A protein surface that mixes carboxylates with oily side chains poses an awkward problem: a binder must cover the greasy parts without stranding a charge away from water. This site on a bacterial immunity protein, an Imm33 domain-containing protein, was such a surface, and much of it lay in loops.

The target sequence: MNKKFKLSADEIGPVATGFGSCFASDHITVEGRKVGFMYREAPDNELDSGWRFLSGLETQEYLDNPDHLSIYDVNTIANYDASIAKHLTASVGSAFAKAENGEFIEEAAPSDPDA

The starting antibody Fv: VH: EVQLVESGGGLVQPGGSLRLSCAASGFSIRYFGMNWVRQAPGKGLEWVGEIEFVLLNPTTHYAESVKGRFTISRDDSKNSLYLQMNSLKTEDTAVYYCARDPGFLRFDRRKKPRSPPWGQGTTVTVSS VL: DIVMTQTPLSLSVTPGQPASISCKSSQSLLSDGGGTGLNWVLQKPGQSPQRLIYEVSNRYSGVPDRFSGSGSGTDFTLKISRVEAEDVGVYYCMQTKSLYTFGQGTKLEIK

Co-folded model of the target and the binder:
């Protein structure tokens, strides 16, 4: 049904405007967790930045349910975790995983070997 | 080419230990769940256990028949999956396969995926 | 554990004739998100297993369209519309809703 987001519309300010849309898991927007993994794939359409945001704690079963992922403005996700902002200009094919110290470390992007 | 290759099988006495390896190529195991499946001589397939995909905290699950005796692990730097088998019993005699789960990061659901890979198997014989 | 029960355990089929394999689960395989974790796996003689069908009815790439899966809840069926010699092997249903479990297997042979 309708989701209950951790941040209301009046709590969303300009943190990283102008990047377009993205996908993010409910771990971030509903449970309020920080971003633990972010990667940029080819955009689906002209509005899509290509960015996908996960907490990094999602199980395979959780992610297999498409209701647990939604489209957001990138700025909305930056309000949940401002630390993504400095990485948002990275090119398509980039991926970052949050290390134990809380900093994002670049790694090889995931690819679909079955496509 | 996507491939899985098991190794480490052999003959071991009851109560002994053995460590199986599964080397992956053509994909990174970091982004997939991985499974061990076994087949006793003349019998059907039996799931042994998994290391589930969770990027920052991968978890393991086991069939009741092996829980407490077998441990699954992986080494992302070697792109390899492992099965540590302790307290082996004669009923653990089987060919052991590793197998990859389907990709979860796939957003284009319009195309039919290729079947996820299985290895060729490695034989474990537990006998006096 | 979810128990998977296949029938028949053995089939002998004349080439060109249909084959049907039933798979029943001890619990519903329907997930909260609406997916159904029922898969079909084939092991040809002397080969490793390979997945044929996922989510009840979806064929993997390269699987001939004479294979079809159907069912819901606890009752599932694999059909081969016209059996060919290359179809010989053992067919397993496999659930992935709660851990993984296989059916006993159905051996398909050509008469």
């Amino acid at each position: 049904m309708n989701k209950k987001f951790k941040l209301s519309a009046d709590e969303i300010g300009p943190v990283a405007t102008g990047f377009g849309s993205c996908f993010a898991s409910d771990h971030i927007t509903v449970e309020g967790r920080k971003v633990g993994f972010m990667y940029r794939e080819a955009p689906d359409n002209e509005l899509d930045s290509g960015w996908r945001f996960l907490s990094g704690l999602e199980t395979q079963e959780y992610l297999d349910n498409p209701d647990h992922l939604s489209i957001y403005d990138v700025n909305t996700i930056a309000n949940y975790d401002a630390s993504i902002a400095k990485h948002l200009t990275a090119s398509v094919g980039s991926a970052f995983a949050k290390a134990e110290n809380g900093e994002f470390i670049e790694e090889a992007a995931p690819s679909d070997p079955d496509a | 080419e996507v491939q899985l290759v098991e190794s480490g099988g052999g003959l071991v006495q009851p109560g002994g230990s053995l460590r199986l390896s599964c080397a992956a190529s053509g994909f990174s195991i970091r982004y997939f769940g991985m499974n061990w499946v076994r087949q006793a001589p003349g019998k059907g397939l039996e799931w042994v256990g998994e290391i589930e995909f969770v990027l920052l905290n991968p978890t393991t699950h086991y069939a009741e028949s092996v829980k407490g005796r077998f441990t699954i692990s992986r080494d992302d730097s070697k792109n390899s999956l492992y099965l540590q088998m302790n307290s082996l019993k004669t009923e653990d005699t089987a060919v052991y396969y590793c197998a990859r789960d389907p990709g979860f990061l796939r957003f284009d659901r319009r195309k039919k995926p290729r079947s996820p890979p299985w290895g060729q198997g490695t034989t474990v014989t537990v006998s006096s | 554990d979810i128990v998977m029960t296949q029938t028949p355990l053995s089939l002998s089929v004349t080439p060109g004739q249909p084959a049907s394999i039933s798979c029943k689960s001890s619990q519903s395989l329907l997930s909260d998100g609406g997916g159904t974790g029922l898969n079909w796996v084939l092991q040809k003689p002397g080969q490793s297993p390979q997945r044929l069908i996922y989510e009840v009815s979806n064929r993997y790439s390269g699987v001939p369209d004479r294979f079809s899966g159907s069912g819901s809840g606890t009752d599932f069926t694999l059909k081969i519309s016209r059996v060919e010699a290359e179809d010989v092997g053992v067919y397993y249903c496999m659930q992935t809703k709660s851990l993984y479990t296989f059916g006993q297997g159905t051996k398909l042979e050509i008469k």

Residues are numbered sequentially along each chain, not by an antibody convention. All structures and effects on binding described here were computed, and none was measured at the bench.

The first design made the heavy-chain substitution F32M in CDR-H1, where the phenylalanine rested against target P113. Given this change, binding was predicted to drop. Methionine still reached the proline, so the contacts offered no clear explanation, though a flat aromatic face may suit that ring better.

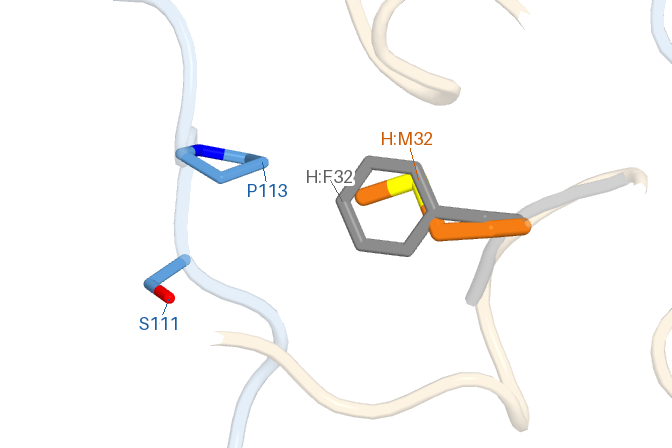
Heavy-chain F32M near target S111 and P113, with the old side chain in gray, the new one in orange and target residues in blue. Each close-up shows one of several predicted models, with close polar atoms joined by dashes; the text follows the consensus of the predictions, so the two can differ.

Heavy-chain R100P and F107L came together in CDR-H3. R100 had formed a salt bridge with target D114, while F107 lay against target Y39 and E41. With both present, the binder's hold was expected to loosen greatly, and the complex could not be placed with confidence. The lost charge, the constrained backbone or the missing ring could each have contributed.

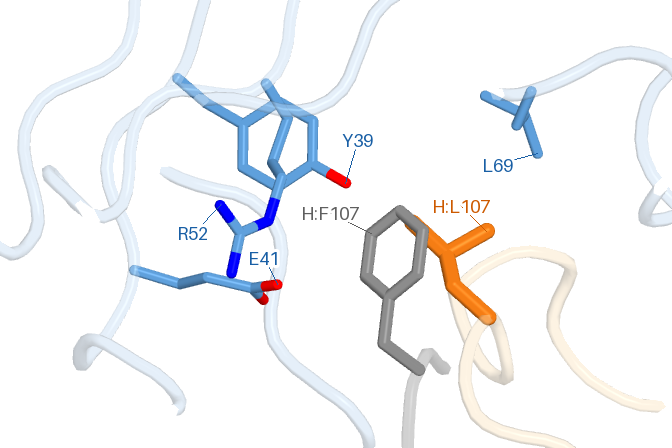
Heavy-chain F107L laid onto the earlier design's pose, with target Y39, E41, R52 and L69.

Heavy-chain Y31R replaced a tyrosine that touched target F37 and P110 and hydrogen-bonded to target E107 and the backbone of A108. Predicted affinity went sharply down, and no reliable binding geometry emerged. Arginine could in principle pair with the glutamate, but it probably could not replace a ring that supplied both packing and a well-placed hydroxyl.

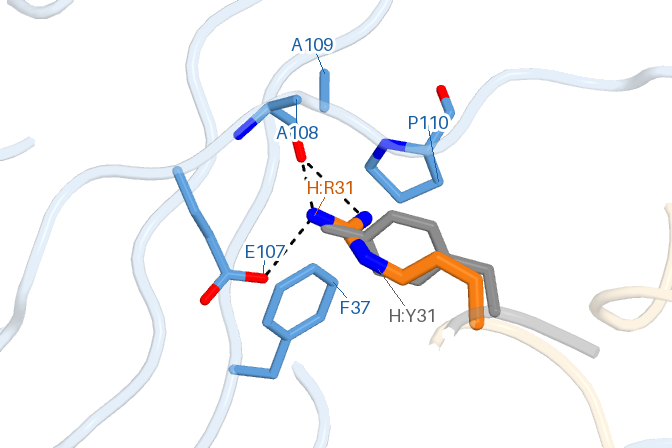
Heavy-chain Y31R with target F37, E107, A108, A109 and P110.

Heavy-chain G26A added a methyl group to a CDR-H1 residue that only grazed target P113. Modelled binding stayed level, and the starting design remained the best so far. Alanine was just as peripheral, which likely left the methyl little to do.

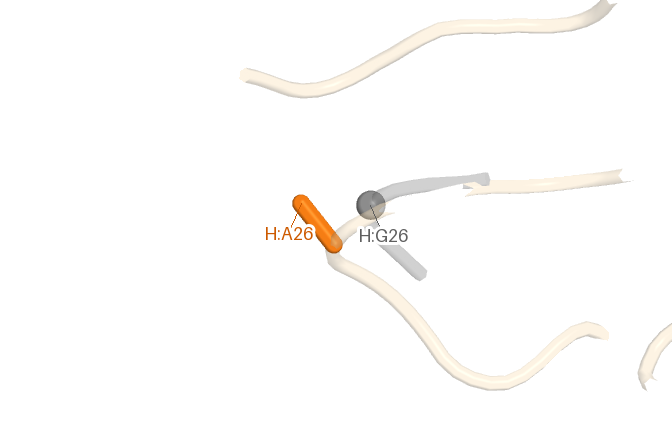
Heavy-chain G26A, with no target residue near enough to be drawn.

Another design paired heavy-chain L55V with R100I. L55, in CDR-H2, nestled against target F37 and G56 and shared a backbone hydrogen bond with that glycine, while R100 paired with target D114. The predicted grip loosened severely, leaving no trustworthy pose to inspect. Both designs lacking R100 had now fared badly, which hinted that its salt bridge mattered, but each carried a second substitution that could have been responsible.

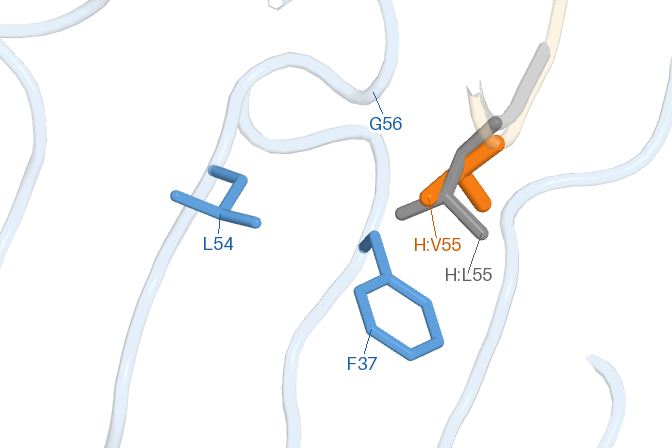
Heavy-chain L55V with target F37, L54 and G56.

Heavy-chain D108R reversed the charge of a CDR-H3 residue that had no consistent contact with the target. Computed affinity went up by a large margin, making this the best design so far and the base for what followed. The arginine formed salt bridges with target E41 and D44, despite lying near the positive target R52, and heavy-chain R106 gained a bridge to target D64. The likely benefit was trading a charge repelled by this acidic loop for one attracted to it.

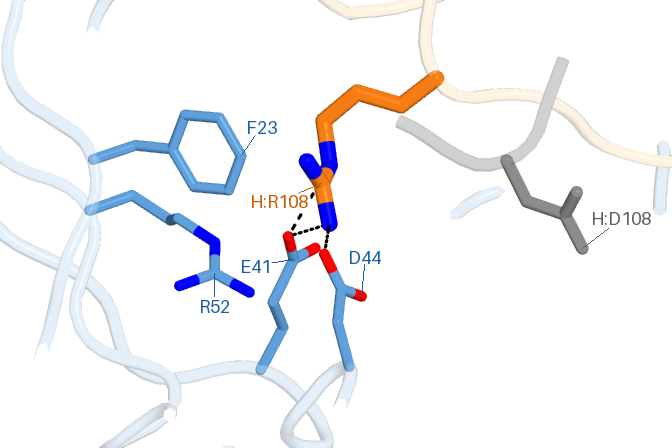
Heavy-chain D108R with target F23, E41, D44 and R52.

Heavy-chain R114P altered a CDR-H3 residue that lay against target D114, made a backbone-to-backbone hydrogen bond with it and also bonded to the backbone of target A115. Binding was predicted to fall steeply. Proline kept the packing but neither hydrogen bond, and heavy-chain L105 lost touch with target Y39. With no amide hydrogen or side-chain donor, proline was probably ill equipped to hold the target's tail.

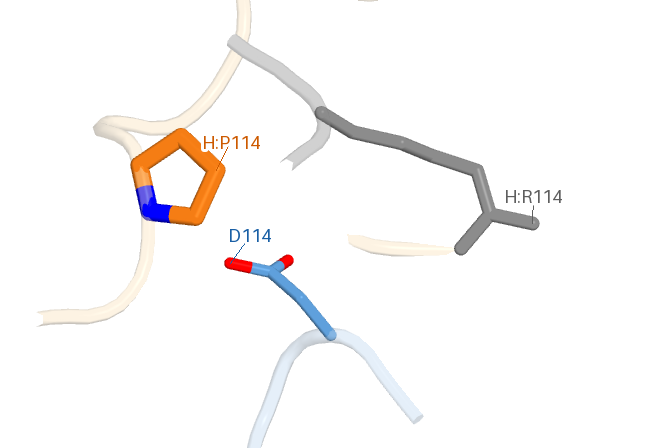
Heavy-chain R114P beside target D114, with the old binder laid onto the new pose.

In CDR-H1, heavy-chain S28I replaced a serine with no lasting target partner. With isoleucine present, the modelled hold tightened, and the substitution was carried forward alongside D108R. The larger side chain reached target A108, plausibly burying a little nonpolar surface that serine had left uncovered.

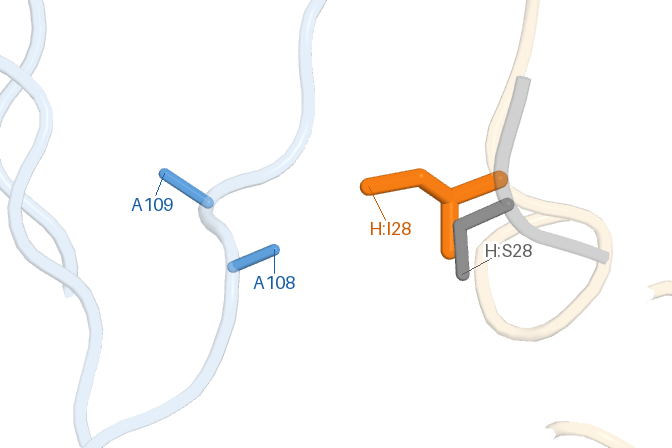
Heavy-chain S28I with target A108 and A109.

Heavy-chain R106K exchanged one positive residue for another where arginine leaned on target Q60 and paired with target D64. Predicted affinity was flat, and arginine stayed. Lysine gave up the glutamine contact but kept the salt bridge, suggesting that either cation could serve beside this helix.

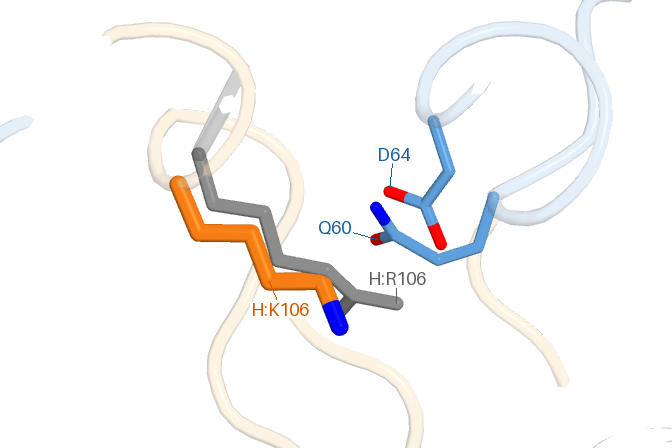
Heavy-chain R106K with target Q60 and D64.

Heavy-chain P113K changed a CDR-H3 proline that just brushed target D114. Computed binding barely moved, so the change was not kept. Lysine hardly engaged the aspartate either, and simply placing a positive charge nearby was apparently not enough here.

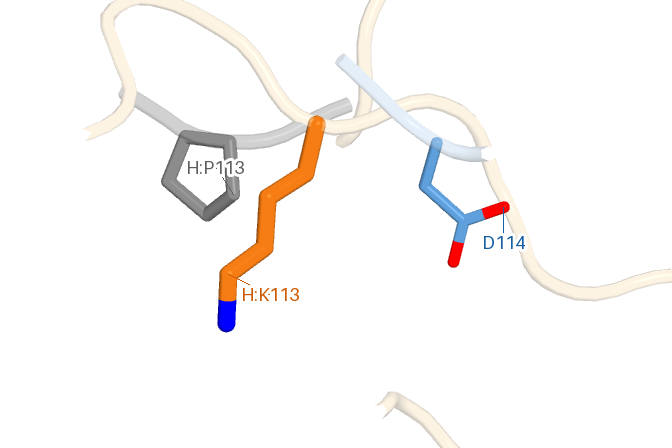
Heavy-chain P113K beside target D114.

Light-chain G33S, in CDR-L1, altered a glycine in marginal contact with target N65. The binder's grip was expected to hold steady, and the best design so far kept its glycine. Serine did settle against the asparagine, but light-chain D32 now sat near target E61, a repulsion that may have cancelled a small gain.

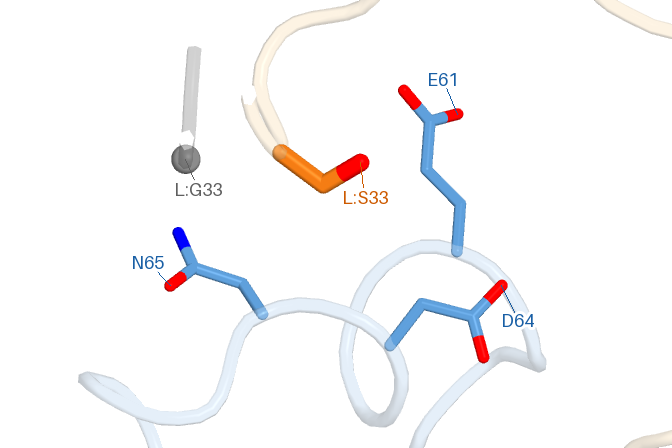
Light-chain G33S with target E61, D64 and N65.

Heavy-chain F27A and R30K were tried together in CDR-H1, where F27 touched target P113 and R30 formed a salt bridge with target E107. Predicted affinity came out about the same, and neither was retained. Alanine still touched the proline, lysine preserved the bridge, and heavy-chain V2 from the framework also met the proline, perhaps making up for the missing ring.

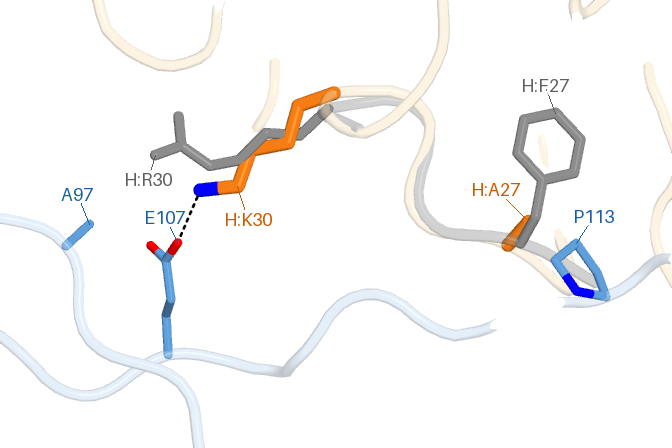
Heavy-chain F27A and R30K with target A97, E107 and P113.

Heavy-chain R109P removed a CDR-H3 arginine that lay along target D112 and paired with its charge. Binding stayed level in the prediction, and the substitution was set aside. Proline found no stable partner and heavy-chain R106 lost its bridge to target D64, while heavy-chain F107 picked up target F23, Y39 and R52. The loop seemed able to trade one set of contacts for another.

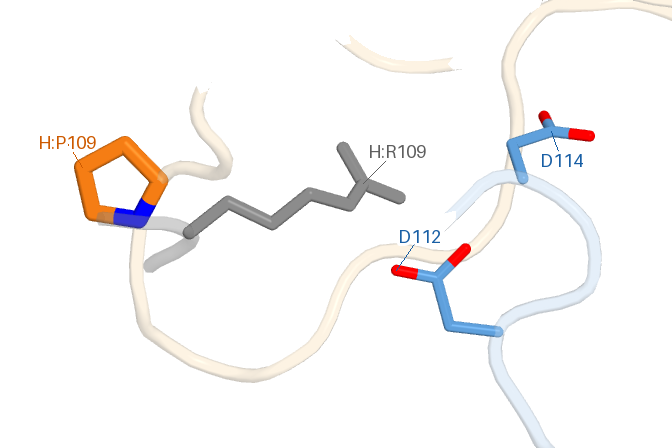
Heavy-chain R109P with target D112 and D114.

The next design combined heavy-chain F107M and R108K. In the best design so far, F107 covered target L63, P66 and L69, while R108 touched target F23 and bridged to E41 and D44. The modelled hold was essentially unchanged, and the pair was not adopted. Methionine moved to target D112, and lysine only skimmed target D44. This suggested that having a positive charge in place of aspartate at heavy-chain 108 mattered more than the exact salt bridges, although the paired change left that uncertain.

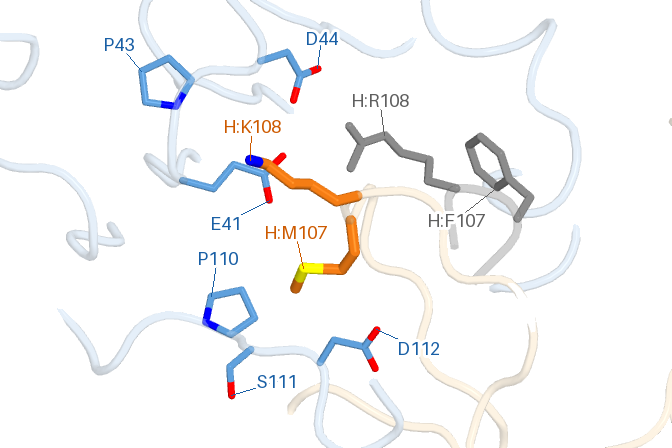
Heavy-chain F107M and R108K with target E41, D44, P110 and D112 among the residues drawn, and the old binder laid onto the new pose.

Heavy-chain R109Y was then combined with light-chain G33S, replacing the arginine paired with target D112 and the glycine at the edge of target N65. Predicted affinity went up, and both substitutions entered the best design so far. Tyrosine hydrogen-bonded to target D112 and lay against both it and A115, while serine met target N65. Because G33S alone had made little difference, the tyrosine's blend of polar bonding and broad packing was the likelier cause, though the two may have cooperated.

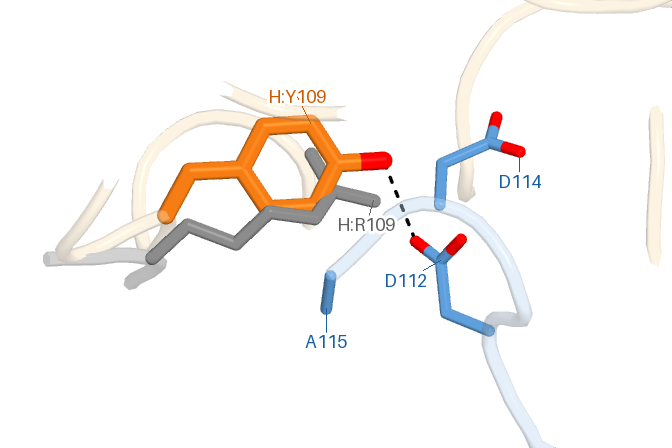
Heavy-chain R109Y with target D112, D114 and A115.

Heavy-chain E52R and N57V both changed CDR-H2. E52 had hydrogen-bonded to the backbone of target Q60, and N57 made only glancing contact with target G56 and L57. Given the pair, binding was predicted to weaken. Arginine gained a salt bridge to target E61 and valine met target L57, but the bond to Q60 disappeared, as did those from heavy-chain L55 to target G56 and heavy-chain Y109 to target D112. Those losses may have outweighed the gains, with neither substitution separately to blame on this evidence.

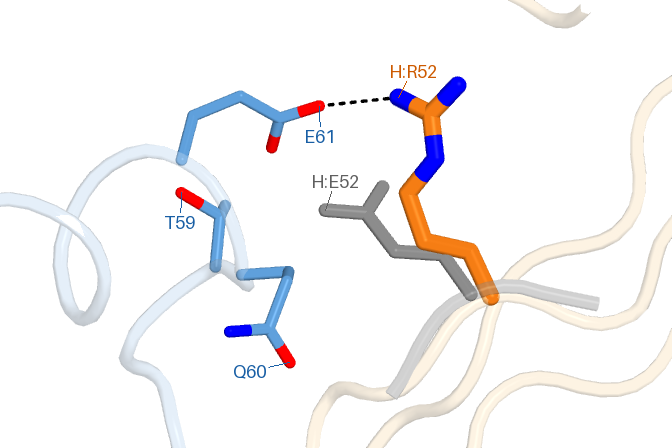
Heavy-chain E52R with target T59, Q60 and E61.

Heavy-chain R30S shortened the arginine that rested on target E107 and formed a salt bridge with it. With serine there, the computed hold loosened. Serine made no dependable contact, and neighbouring heavy-chain Y31 lost its hydrogen bond to the same glutamate. Since lysine had been tolerated here alongside F27A, a long, positive side chain appeared to be the requirement.

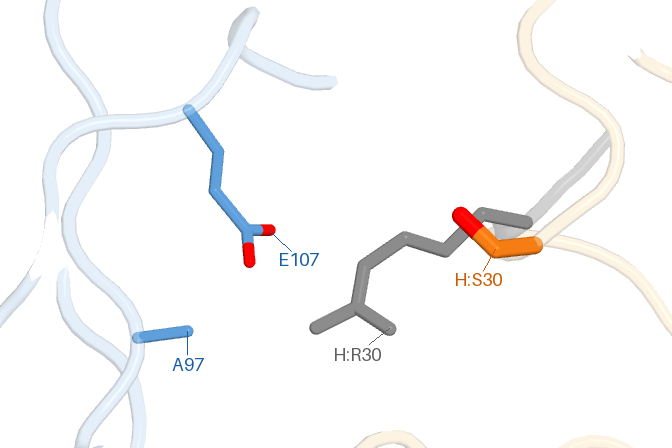
Heavy-chain R30S with target A97 and E107.

The best design overall carried heavy-chain S28I, D108R and R109Y with light-chain G33S. It was predicted to bind far better than the start, with a confidently modelled interface.

Its sequence: VH: EVQLVESGGGLVQPGGSLRLSCAASGFIIRYFGMNWVRQAPGKGLEWVGEIEFVLLNPTTHYAESVKGRFTISRDDSKNSLYLQMNSLKTEDTAVYYCARDPGFLRFRYRKKPRSPPWGQGTTVTVSS VL: DIVMTQTPLSLSVTPGQPASISCKSSQSLLSDSGGTGLNWVLQKPGQSPQRLIYEVSNRYSGVPDRFSGSGSGTDFTLKISRVEAEDVGVYYCMQTKSLYTFGQGTKLEIK

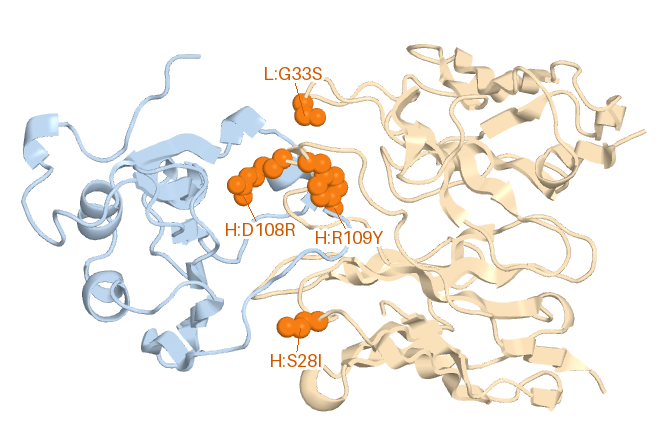
The whole final complex, with the target in pale blue, the binder in pale orange and side chains that differ from the start as orange spheres.

Taken together, the predictions favored positive side chains facing particular target acids: heavy-chain 108 near E41 and D44, heavy-chain 30 at E107 and, less certainly, heavy-chain 100 at D114. They favored aromatic rings at heavy-chain 31 and 32, especially the tyrosine against target F37 and P110, along with a nonpolar side chain at heavy-chain 28 and probably tyrosine at heavy-chain 109. Hydrophobic residues at heavy-chain 53 to 56, 104 and 105 covered much of the remaining site, including target Y39, L57, L63 and L69, though none was tested alone.

The predictions also favored keeping the hydrogen bonds to the target's backbone, made by CDR-H2 at target G56 and Q60 and by heavy-chain R114 at the tail. The heavy-chain choices to avoid were aspartate at 108, proline at 114, arginine at 31, methionine at 32 and a short, neutral residue at 30. Even on this acidic surface, added positive charge was favored only where it faced a carboxylate without displacing good packing or hydrogen bonds.